Researcher: The target is a VOC family protein from Terrabacteria group bacterium ANGP1: MPSGAASLAFPEIPGIVRIHHVGIVVRDAEAAAETYRRALGVEPMAFEDYRGTAKVAFLRAGDTLLELIEPLTDDGPWAAALRERGEGAHHFALEVVDLRAAVTALGAAGLGFLDPRPSRGTGNTLSVFLDPSGTGGTLIELVQQIQVQATS

The starting minibinder has 84 residues: MTFEELSEKSTKLVLKYLREIKKENPELLKGDPNEDKVFDKVYGKVMKEVIEEDPEFAKSKEVKLYVMTTVALIMNQNLDKVLA

Backbone model:
């Protein structure tokens, strides 16, 4: 029996919660954070080193985050984006309740992933990026917040 | 096989194989879980068992992705405590 989504022909995607963050590639995370503070009154909450590949400033905008991403190496997608397009919005992330279910359902529906294996993101998350060819060229990340029970 | 049965089976198998690795060569469990040959080995071993039990079920992309993400989710936990 078809579900209430029979007209879409895709499995139902479990639990999109909100936009978790917007990733913004910048040349200097601290300078960009100061610009946002001065222009918009938004204070950085934290800075993180993401695996030695990026410095990330987290700025809270309501229920979502702005992540200002400064590449620290000459390789990888953030450095490539900076070289090719300059500073600016790079991707947005959708928080999902159950990343395994979301990857499974989206993959079954024919959407691609840059790497379907979830990996650790910033802010104690697991994340997967959709292949932008399947979403009209927009780079979309799916994230799940890791619960603070890493020892259980 | 159902996805509930797959969840139970894959979780048990991932933990089993990771405990074997921890006992024999714990150095292999250090580093990025997704960039380590351990990930591919554990995924392959779990999928082999799923294929042996229900080969038609195992053919689907959905099942393969489910097992792959299960391995990643477990390997990204605190393994010293999870595998104790």
């Amino acid at each position: 029996m078809p579900s209430g989504a029979a007209s879409l022909a895709f499995p139902e995607i479990p639990g999109i919660v909100r936009i978790h963050h917007v990733g913004i590639v910048v040349r200097d995370a601290e300078a960009a954070a100061e610009t946002y503070r001065r222009a918009l009154g938004v204070e950085p909450m934290a800075f993180e080193d993401y695996r030695g590949t990026a410095k990330v400033a987290f700025l809270r905008a309501g229920d979502t985050l702005l992540e200002l991403i400064e590449p620290l190496t000459d390789d990888g997608p953030w450095a490539a984006a900076l070289r090719e397009r300059g500073e600016g919005a790079h991707h947005f992330a959708l928080e999902v309740v159950d990343l395994r279910a979301a990857v499974t359902a989206l993959g079954a529906a024919g959407l691609g992933f840059l790497d379907p294996r979830p990996s650790r993101g910033t802010g104690n998350t697991l994340s997967v990026f959709l292949d932008p060819s399947g979403t009209g060229g927009t780079l979309i990340e799916l994230v799940q917040q890791i619960q603070v029970q890493a020892t259980s | 096989m159902t996805f509930e049965e797959l969840s139970e089976k894959s979780t048990k198998l991932v933990l089993k194989y990771l405990r074997e690795i921890k006992k024999e060569n714990p150095e292999l469990l250090k580093g990025d879980p997704n960039e380590d040959k351990v990930f591919d080995k554990v995924y392959g071993k779990v999928m082999k068992e799923v294929i042996e039990e229900d080969p038609e079920f195992a053919k689907s992309k959905e099942v393969k992705l489910y097992v792959m993400t299960t391995v990643a989710l477990i390997m990204n936990q605190n393994l010293d405590k999870v595998l104790a």

Where does it sit?

Modeller: Its fifth helix lies against the target's Arg100–Ala108 helix, Pro116–Pro118 loop, and strand residues Arg120 and Leu126. A binder loop reaches toward Tyr50 and Arg51. Those two, and all residues numbered above 84, belong to the target. Every structure and binding effect here is computed, not measured in a laboratory.

Researcher: In the binder loop, Pro33 has no steady contact, while Asn34 hydrogen-bonds to Arg117 and Pro118. Could P33E/N34I boost binding?

Modeller: No, predicted binding stays about level, so the start remains the working design. In a shifted pose, Glu33 forms a salt bridge with Arg51 while Ile34 disengages. Gain and loss may cancel.

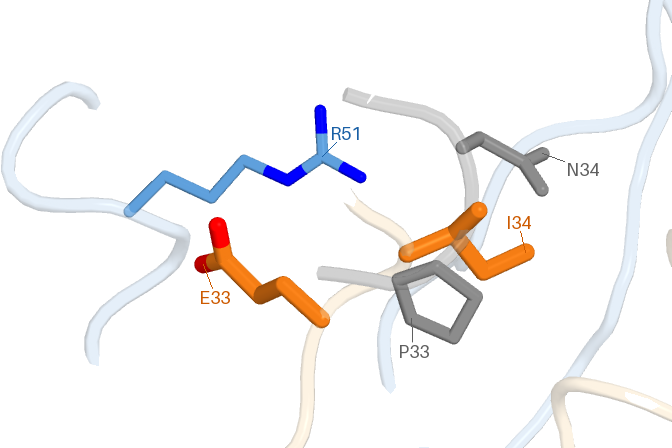
P33E/N34I near target Arg51, with old side chains gray, new ones orange and target residues blue. Here and below, any dashes link polar atoms that lie close in one sampled model; only those that persist from model to model count as bonds in the text.

Researcher: Loop residue Asp36 has no steady partner, and helical Leu73 touches Arg100 and Leu126. How does D36H/L73I fare?

Modeller: It fares better in the prediction and becomes the working design. Ile73 keeps both partners and adds Pro118, while His36 makes no lasting contact. The branched side chain may fit better, though either swap could be responsible.

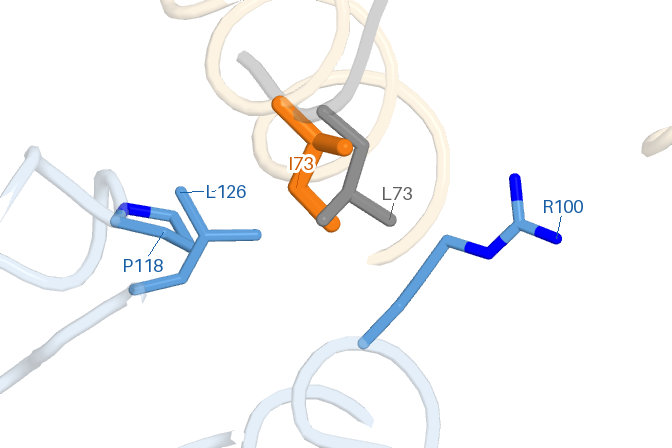
L73I beside target Arg100, Pro118 and Leu126.

Researcher: On the fifth helix, Met68 touches Pro116 and Arg117, and Ala72 touches Arg117 and Pro118. How does M68D/A72L alter the interaction?

Modeller: The predicted interaction is greatly diminished, and no reliable pose emerges. Charge beside a proline, or crowding at position 72, could explain that.

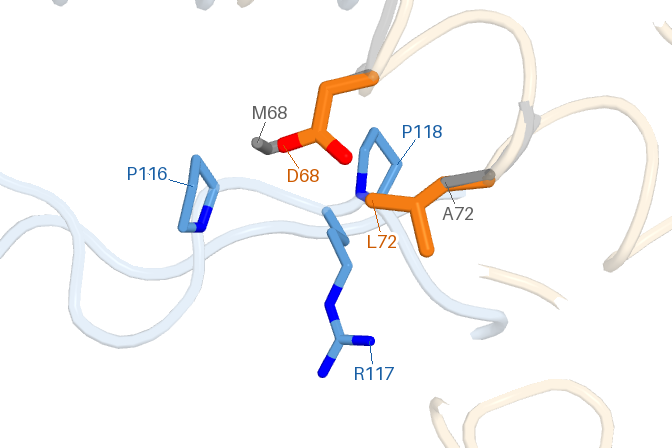
M68D/A72L overlaid on the earlier pose, with target Pro116, Arg117 and Pro118.

Researcher: Binder Tyr66 and Thr70 both hydrogen-bond to Arg100, and Tyr66 also meets Thr104. Does Y66F/T70V raise, lower or preserve binding?

Modeller: It lowers predicted binding sharply, leaving the placement uncertain. Both hydroxyls facing Arg100 disappear, and this variant cannot show which matters more.

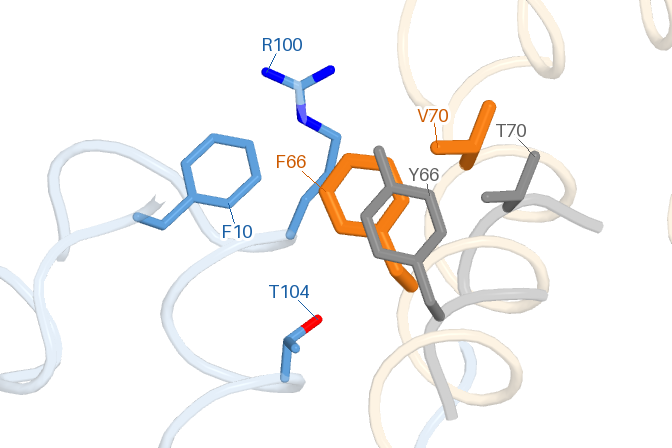
Y66F/T70V near target Arg100 and Thr104.

Researcher: Binder Glu62 rests against Thr104 and Ala108, and Met68 against Pro116 and Arg117. Could E62L/M68I strengthen binding?

Modeller: No, it is expected to reduce binding. Leu62 touches Gly107 and Ala108, and Ile68 keeps methionine's partners. The pose shifts and binder Lys61 loses its hydrogen bond to the Gly107 backbone, which may contribute.

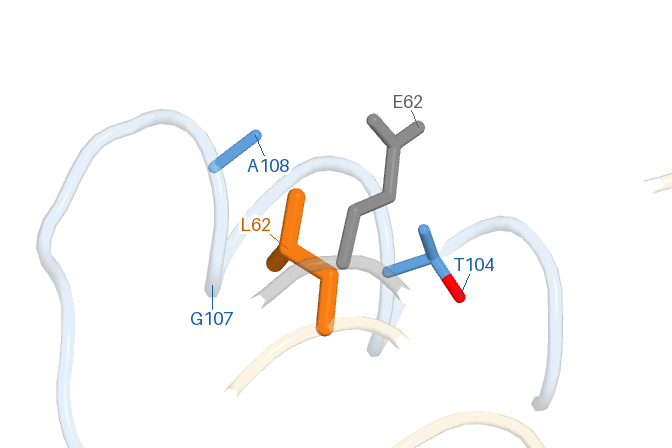
E62L beside target Thr104, Gly107 and Ala108.

Researcher: Loop residue Gly31 has no steady contact, while helical Asn76 hydrogen-bonds to the backbone of Pro118 and Arg120. How does G31M/N76A compare with the working design?

Modeller: It is predicted to fare better, and both swaps carry forward. Ala76 nestles against Arg120 and Ile146, while Met31 stays free. The smaller residue may let the binder resettle: its Pro33 now meets Arg120, and its Asn34 hydrogen-bonds to Tyr50.

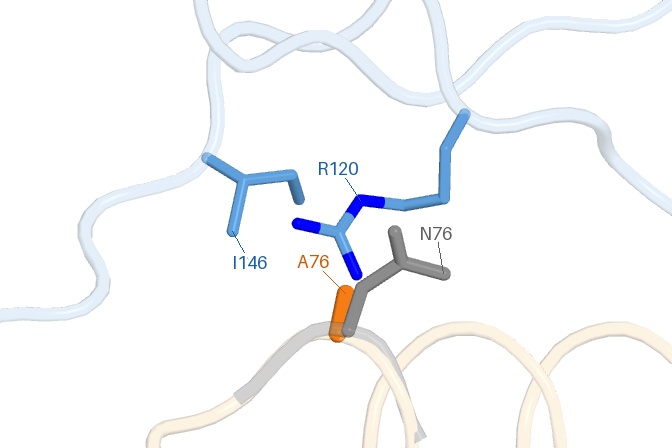
N76A beside target Arg120 and Ile146.

Researcher: Phe39, on the binder's third helix, lies against Arg117 and Pro118, while loop residue Gln77 grazes Ile146 through Val148. What does F39D/Q77H do to the interaction?

Modeller: The modelled interaction is diminished. Asp39 holds nothing steadily, and His77 remains peripheral. Losing an aromatic face against arginine and proline is the likelier cause.

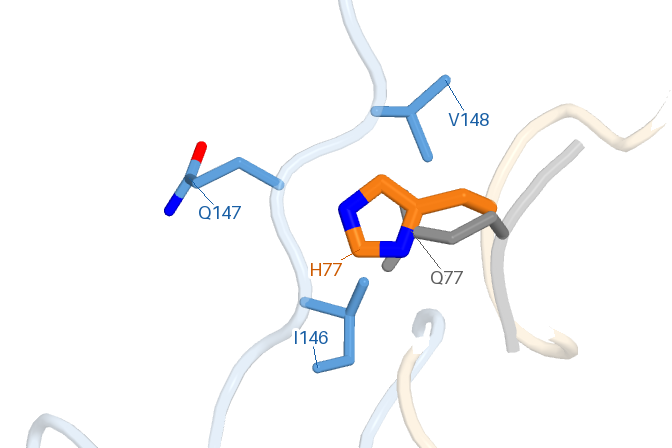
Q77H near target Ile146, Gln147 and Val148.

Researcher: Binder Asp32 forms a salt bridge with Arg51, and Thr70 hydrogen-bonds to Arg100. Is binding raised, lowered or preserved by D32S/T70I?

Modeller: Predicted binding is lowered greatly, with no dependable pose. Serine lacks the charge and isoleucine the hydroxyl, so two target arginines probably lose partners.

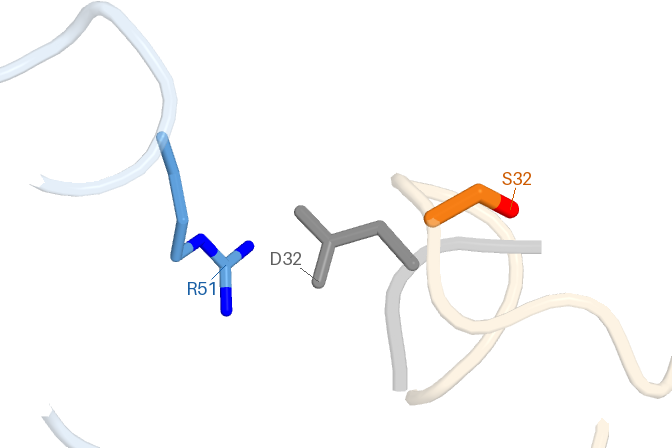
D32S overlaid on the earlier pose, near target Arg51.

Researcher: In the binder loop, Asn34 hydrogen-bonds to Tyr50 and the Arg120 backbone, and His36 now bonds to the Pro118 backbone. Could N34M/H36D boost affinity?

Modeller: No, the model expects weaker binding. Met34 contacts Arg117 and Leu126 instead, and Asp36 only brushes Arg117. The lost hydrogen bonds probably helped seat this loop.

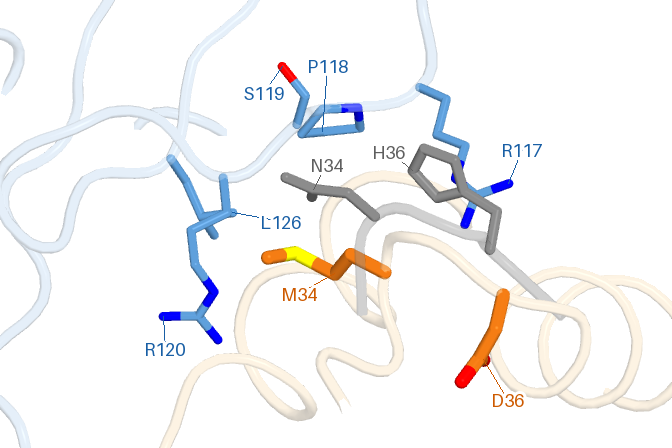
N34M/H36D with target Arg117, Pro118, Arg120 and Leu126.

Researcher: On the fifth helix, Leu65 touches Val103 and Phe113, and Ala76 touches Arg120 and Ile146. How does L65A/A76E fare?

Modeller: Far worse in the prediction, with no convincing placement. Alanine may leave a hydrophobic gap, and glutamate may fit poorly beside Ile146.

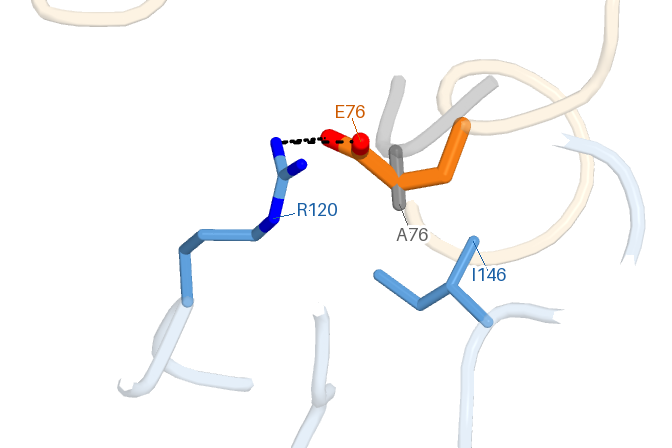
A76E near target Arg120 and Ile146.

Researcher: Binder Asn34 bonds to Tyr50 and Arg120, while Thr69 sits against Arg100 and Val103. How does N34Y/T69W change the interaction?

Modeller: The computed interaction is severely diminished. Tyr34 loses those hydrogen bonds. Trp69 reaches widely, including to Leu99, Pro118 and Val128, but binder His36 and Lys61 lose their bonds to the target backbone. The added bulk may disturb the surrounding fit.

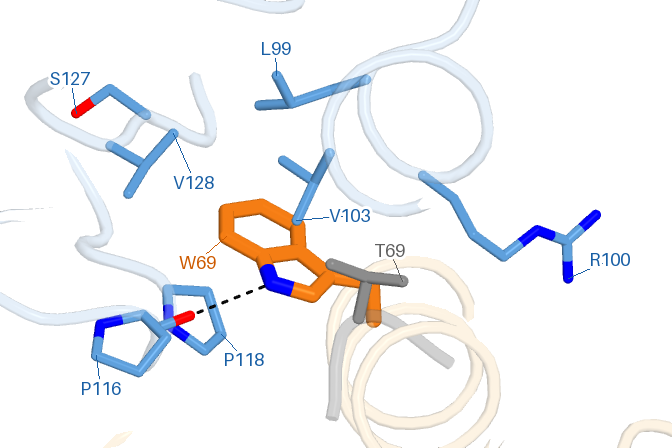
T69W among target Leu99, Arg100, Val103, Pro118 and Val128.

Researcher: Binder Thr70 bonds to Arg100, and Ala76 meets Arg120 and Ile146. Does T70E/A76L raise, lower or preserve affinity?

Modeller: It lowers predicted affinity steeply, even though Glu70 forms a salt bridge with Arg100. Leu76 touches Ser119, Arg120 and Leu126, while binder Pro33, His36 and Phe39 each lose a contact. Either longer side chain may displace its neighbours.

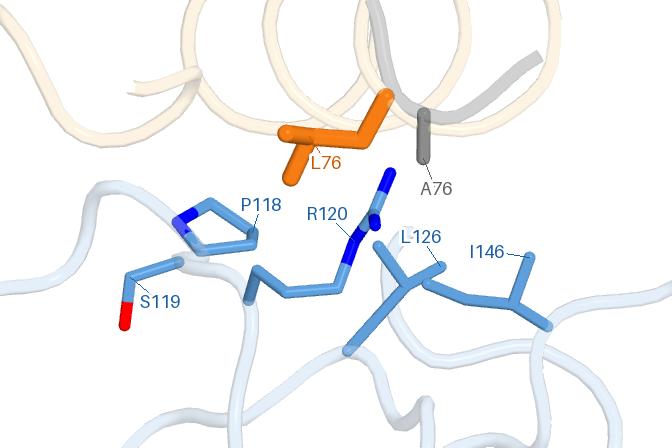
A76L near target Ser119, Arg120, Leu126 and Ile146.

Researcher: Lys41, on the third helix, has no steady contact, while binder Tyr66 bonds to Arg100 and touches Thr104. Could K41I/Y66F boost binding?

Modeller: Yes, predicted binding improves, and this becomes the working design. Phe66 still lies against Arg100, which gains a hydrogen bond from binder Ser7. Ile41 stays unengaged, and the contacts don't clearly explain the gain. The tyrosine hydroxyl looks dispensable, which points toward T70V as the problem in Y66F/T70V.

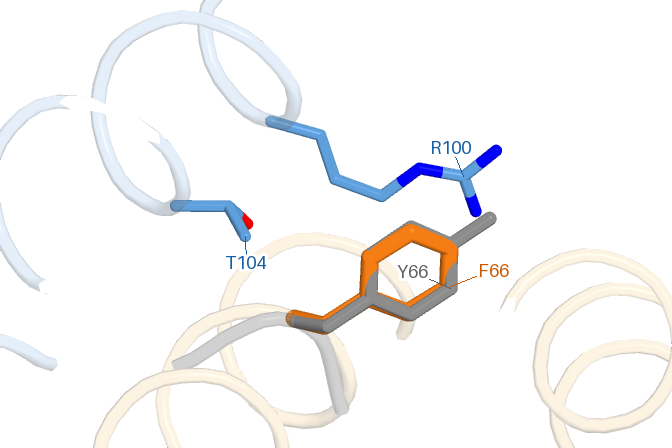
Y66F beside target Arg100 and Thr104.

Researcher: Binder Glu62 touches Ala108, and Thr69 touches Arg100 and Val103. How does the E62D/T69F variant compare?

Modeller: It is predicted to fare far worse. Asp62 only skims Thr104, and Phe69 meets Leu99, Arg100 and Pro118. The pose shifts and binder Asp32 loses its salt bridge, again suggesting little room for a ring at position 69.

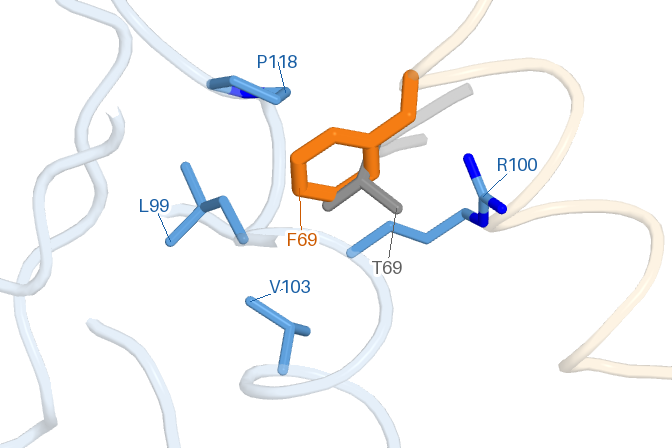
T69F among target Leu99, Arg100, Val103 and Pro118.

Researcher: Binder Asn34 bonds to Tyr50 and Arg120, and Phe39 covers Arg117 and Pro118. How does N34W/F39D affect the interaction?

Modeller: The predicted interaction is greatly weakened. Trp34 touches only Arg51, and Asp39 finds no stable partner. Losing the hydrogen bonds probably compounds losing the ring.

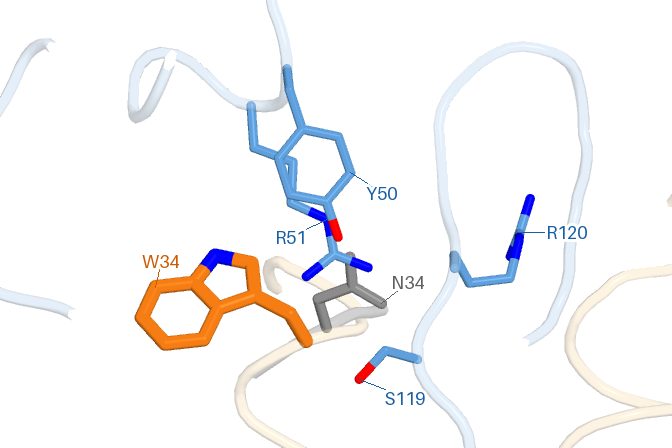
N34W near target Tyr50, Arg51, Ser119 and Arg120.

Researcher: With binder Phe39 against Arg117 and Pro118, and Glu62 against Ala108, does F39V/E62F raise, lower or preserve binding?

Modeller: It lowers modelled binding sharply. Phe62 touches Thr104 and Ala108, but Val39 loses contact, and binder Ser7 and Lys61 lose hydrogen bonds. Valine seems too short to replace the ring, though Phe62 may share the blame.

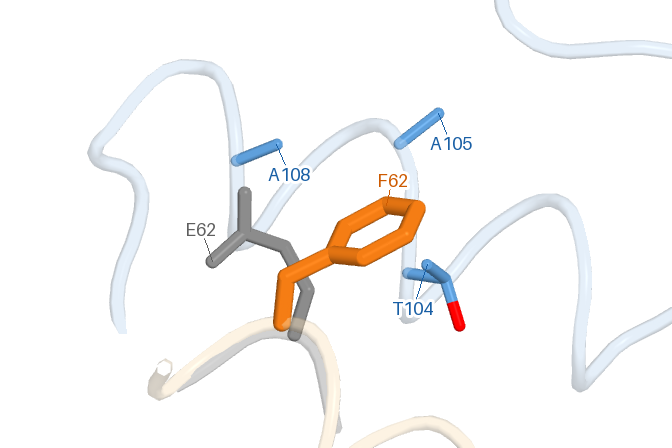
E62F beside target Thr104, Ala105 and Ala108.

Researcher: Which design comes out best overall?

Modeller: The one carrying G31M/D36H/K41I/Y66F/L73I/N76A, predicted to bind far better than the start, in a confidently modelled pose: MTFEELSEKSTKLVLKYLREIKKENPELLKMDPNEHKVFDIVYGKVMKEVIEEDPEFAKSKEVKLFVMTTVAIIMAQNLDKVLA

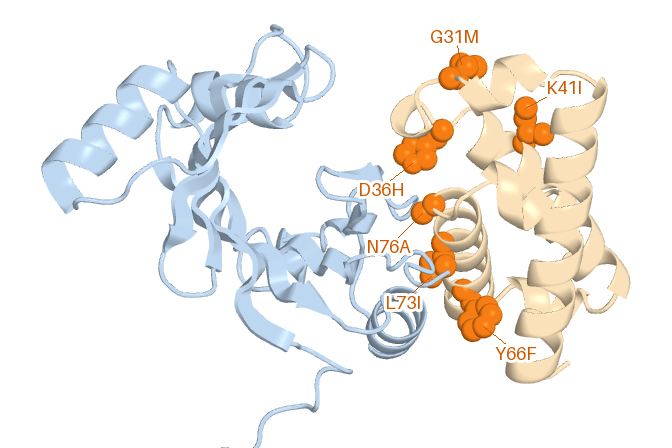
The final complex, with the target pale blue, the binder pale orange and changed side chains as orange spheres.

Researcher: What does this target want from a binder?

Modeller: The predictions favor a closely fitting helix: hydrophobic Leu65 against Val103 and Phe113, Met68 against Pro116, Ile73 against Leu126, and small residues at 69, 72 and 76. Around Arg100, they favor an aromatic ring at 66 and a short hydroxyl side chain at 70.

Beyond that helix, they favor aromatic Phe39 over Arg117 and Pro118, acidic Asp32 beside Arg51, and hydrogen bonding from Asn34 and His36, although Asn34 is replaceable in the starting design alongside P33E.

They argue against bulky rings at 69, replacing Thr70, removing the ring at 39, and long side chains at 76, even where those add contacts. Because the swaps come in pairs, each preference for a single position remains an inference.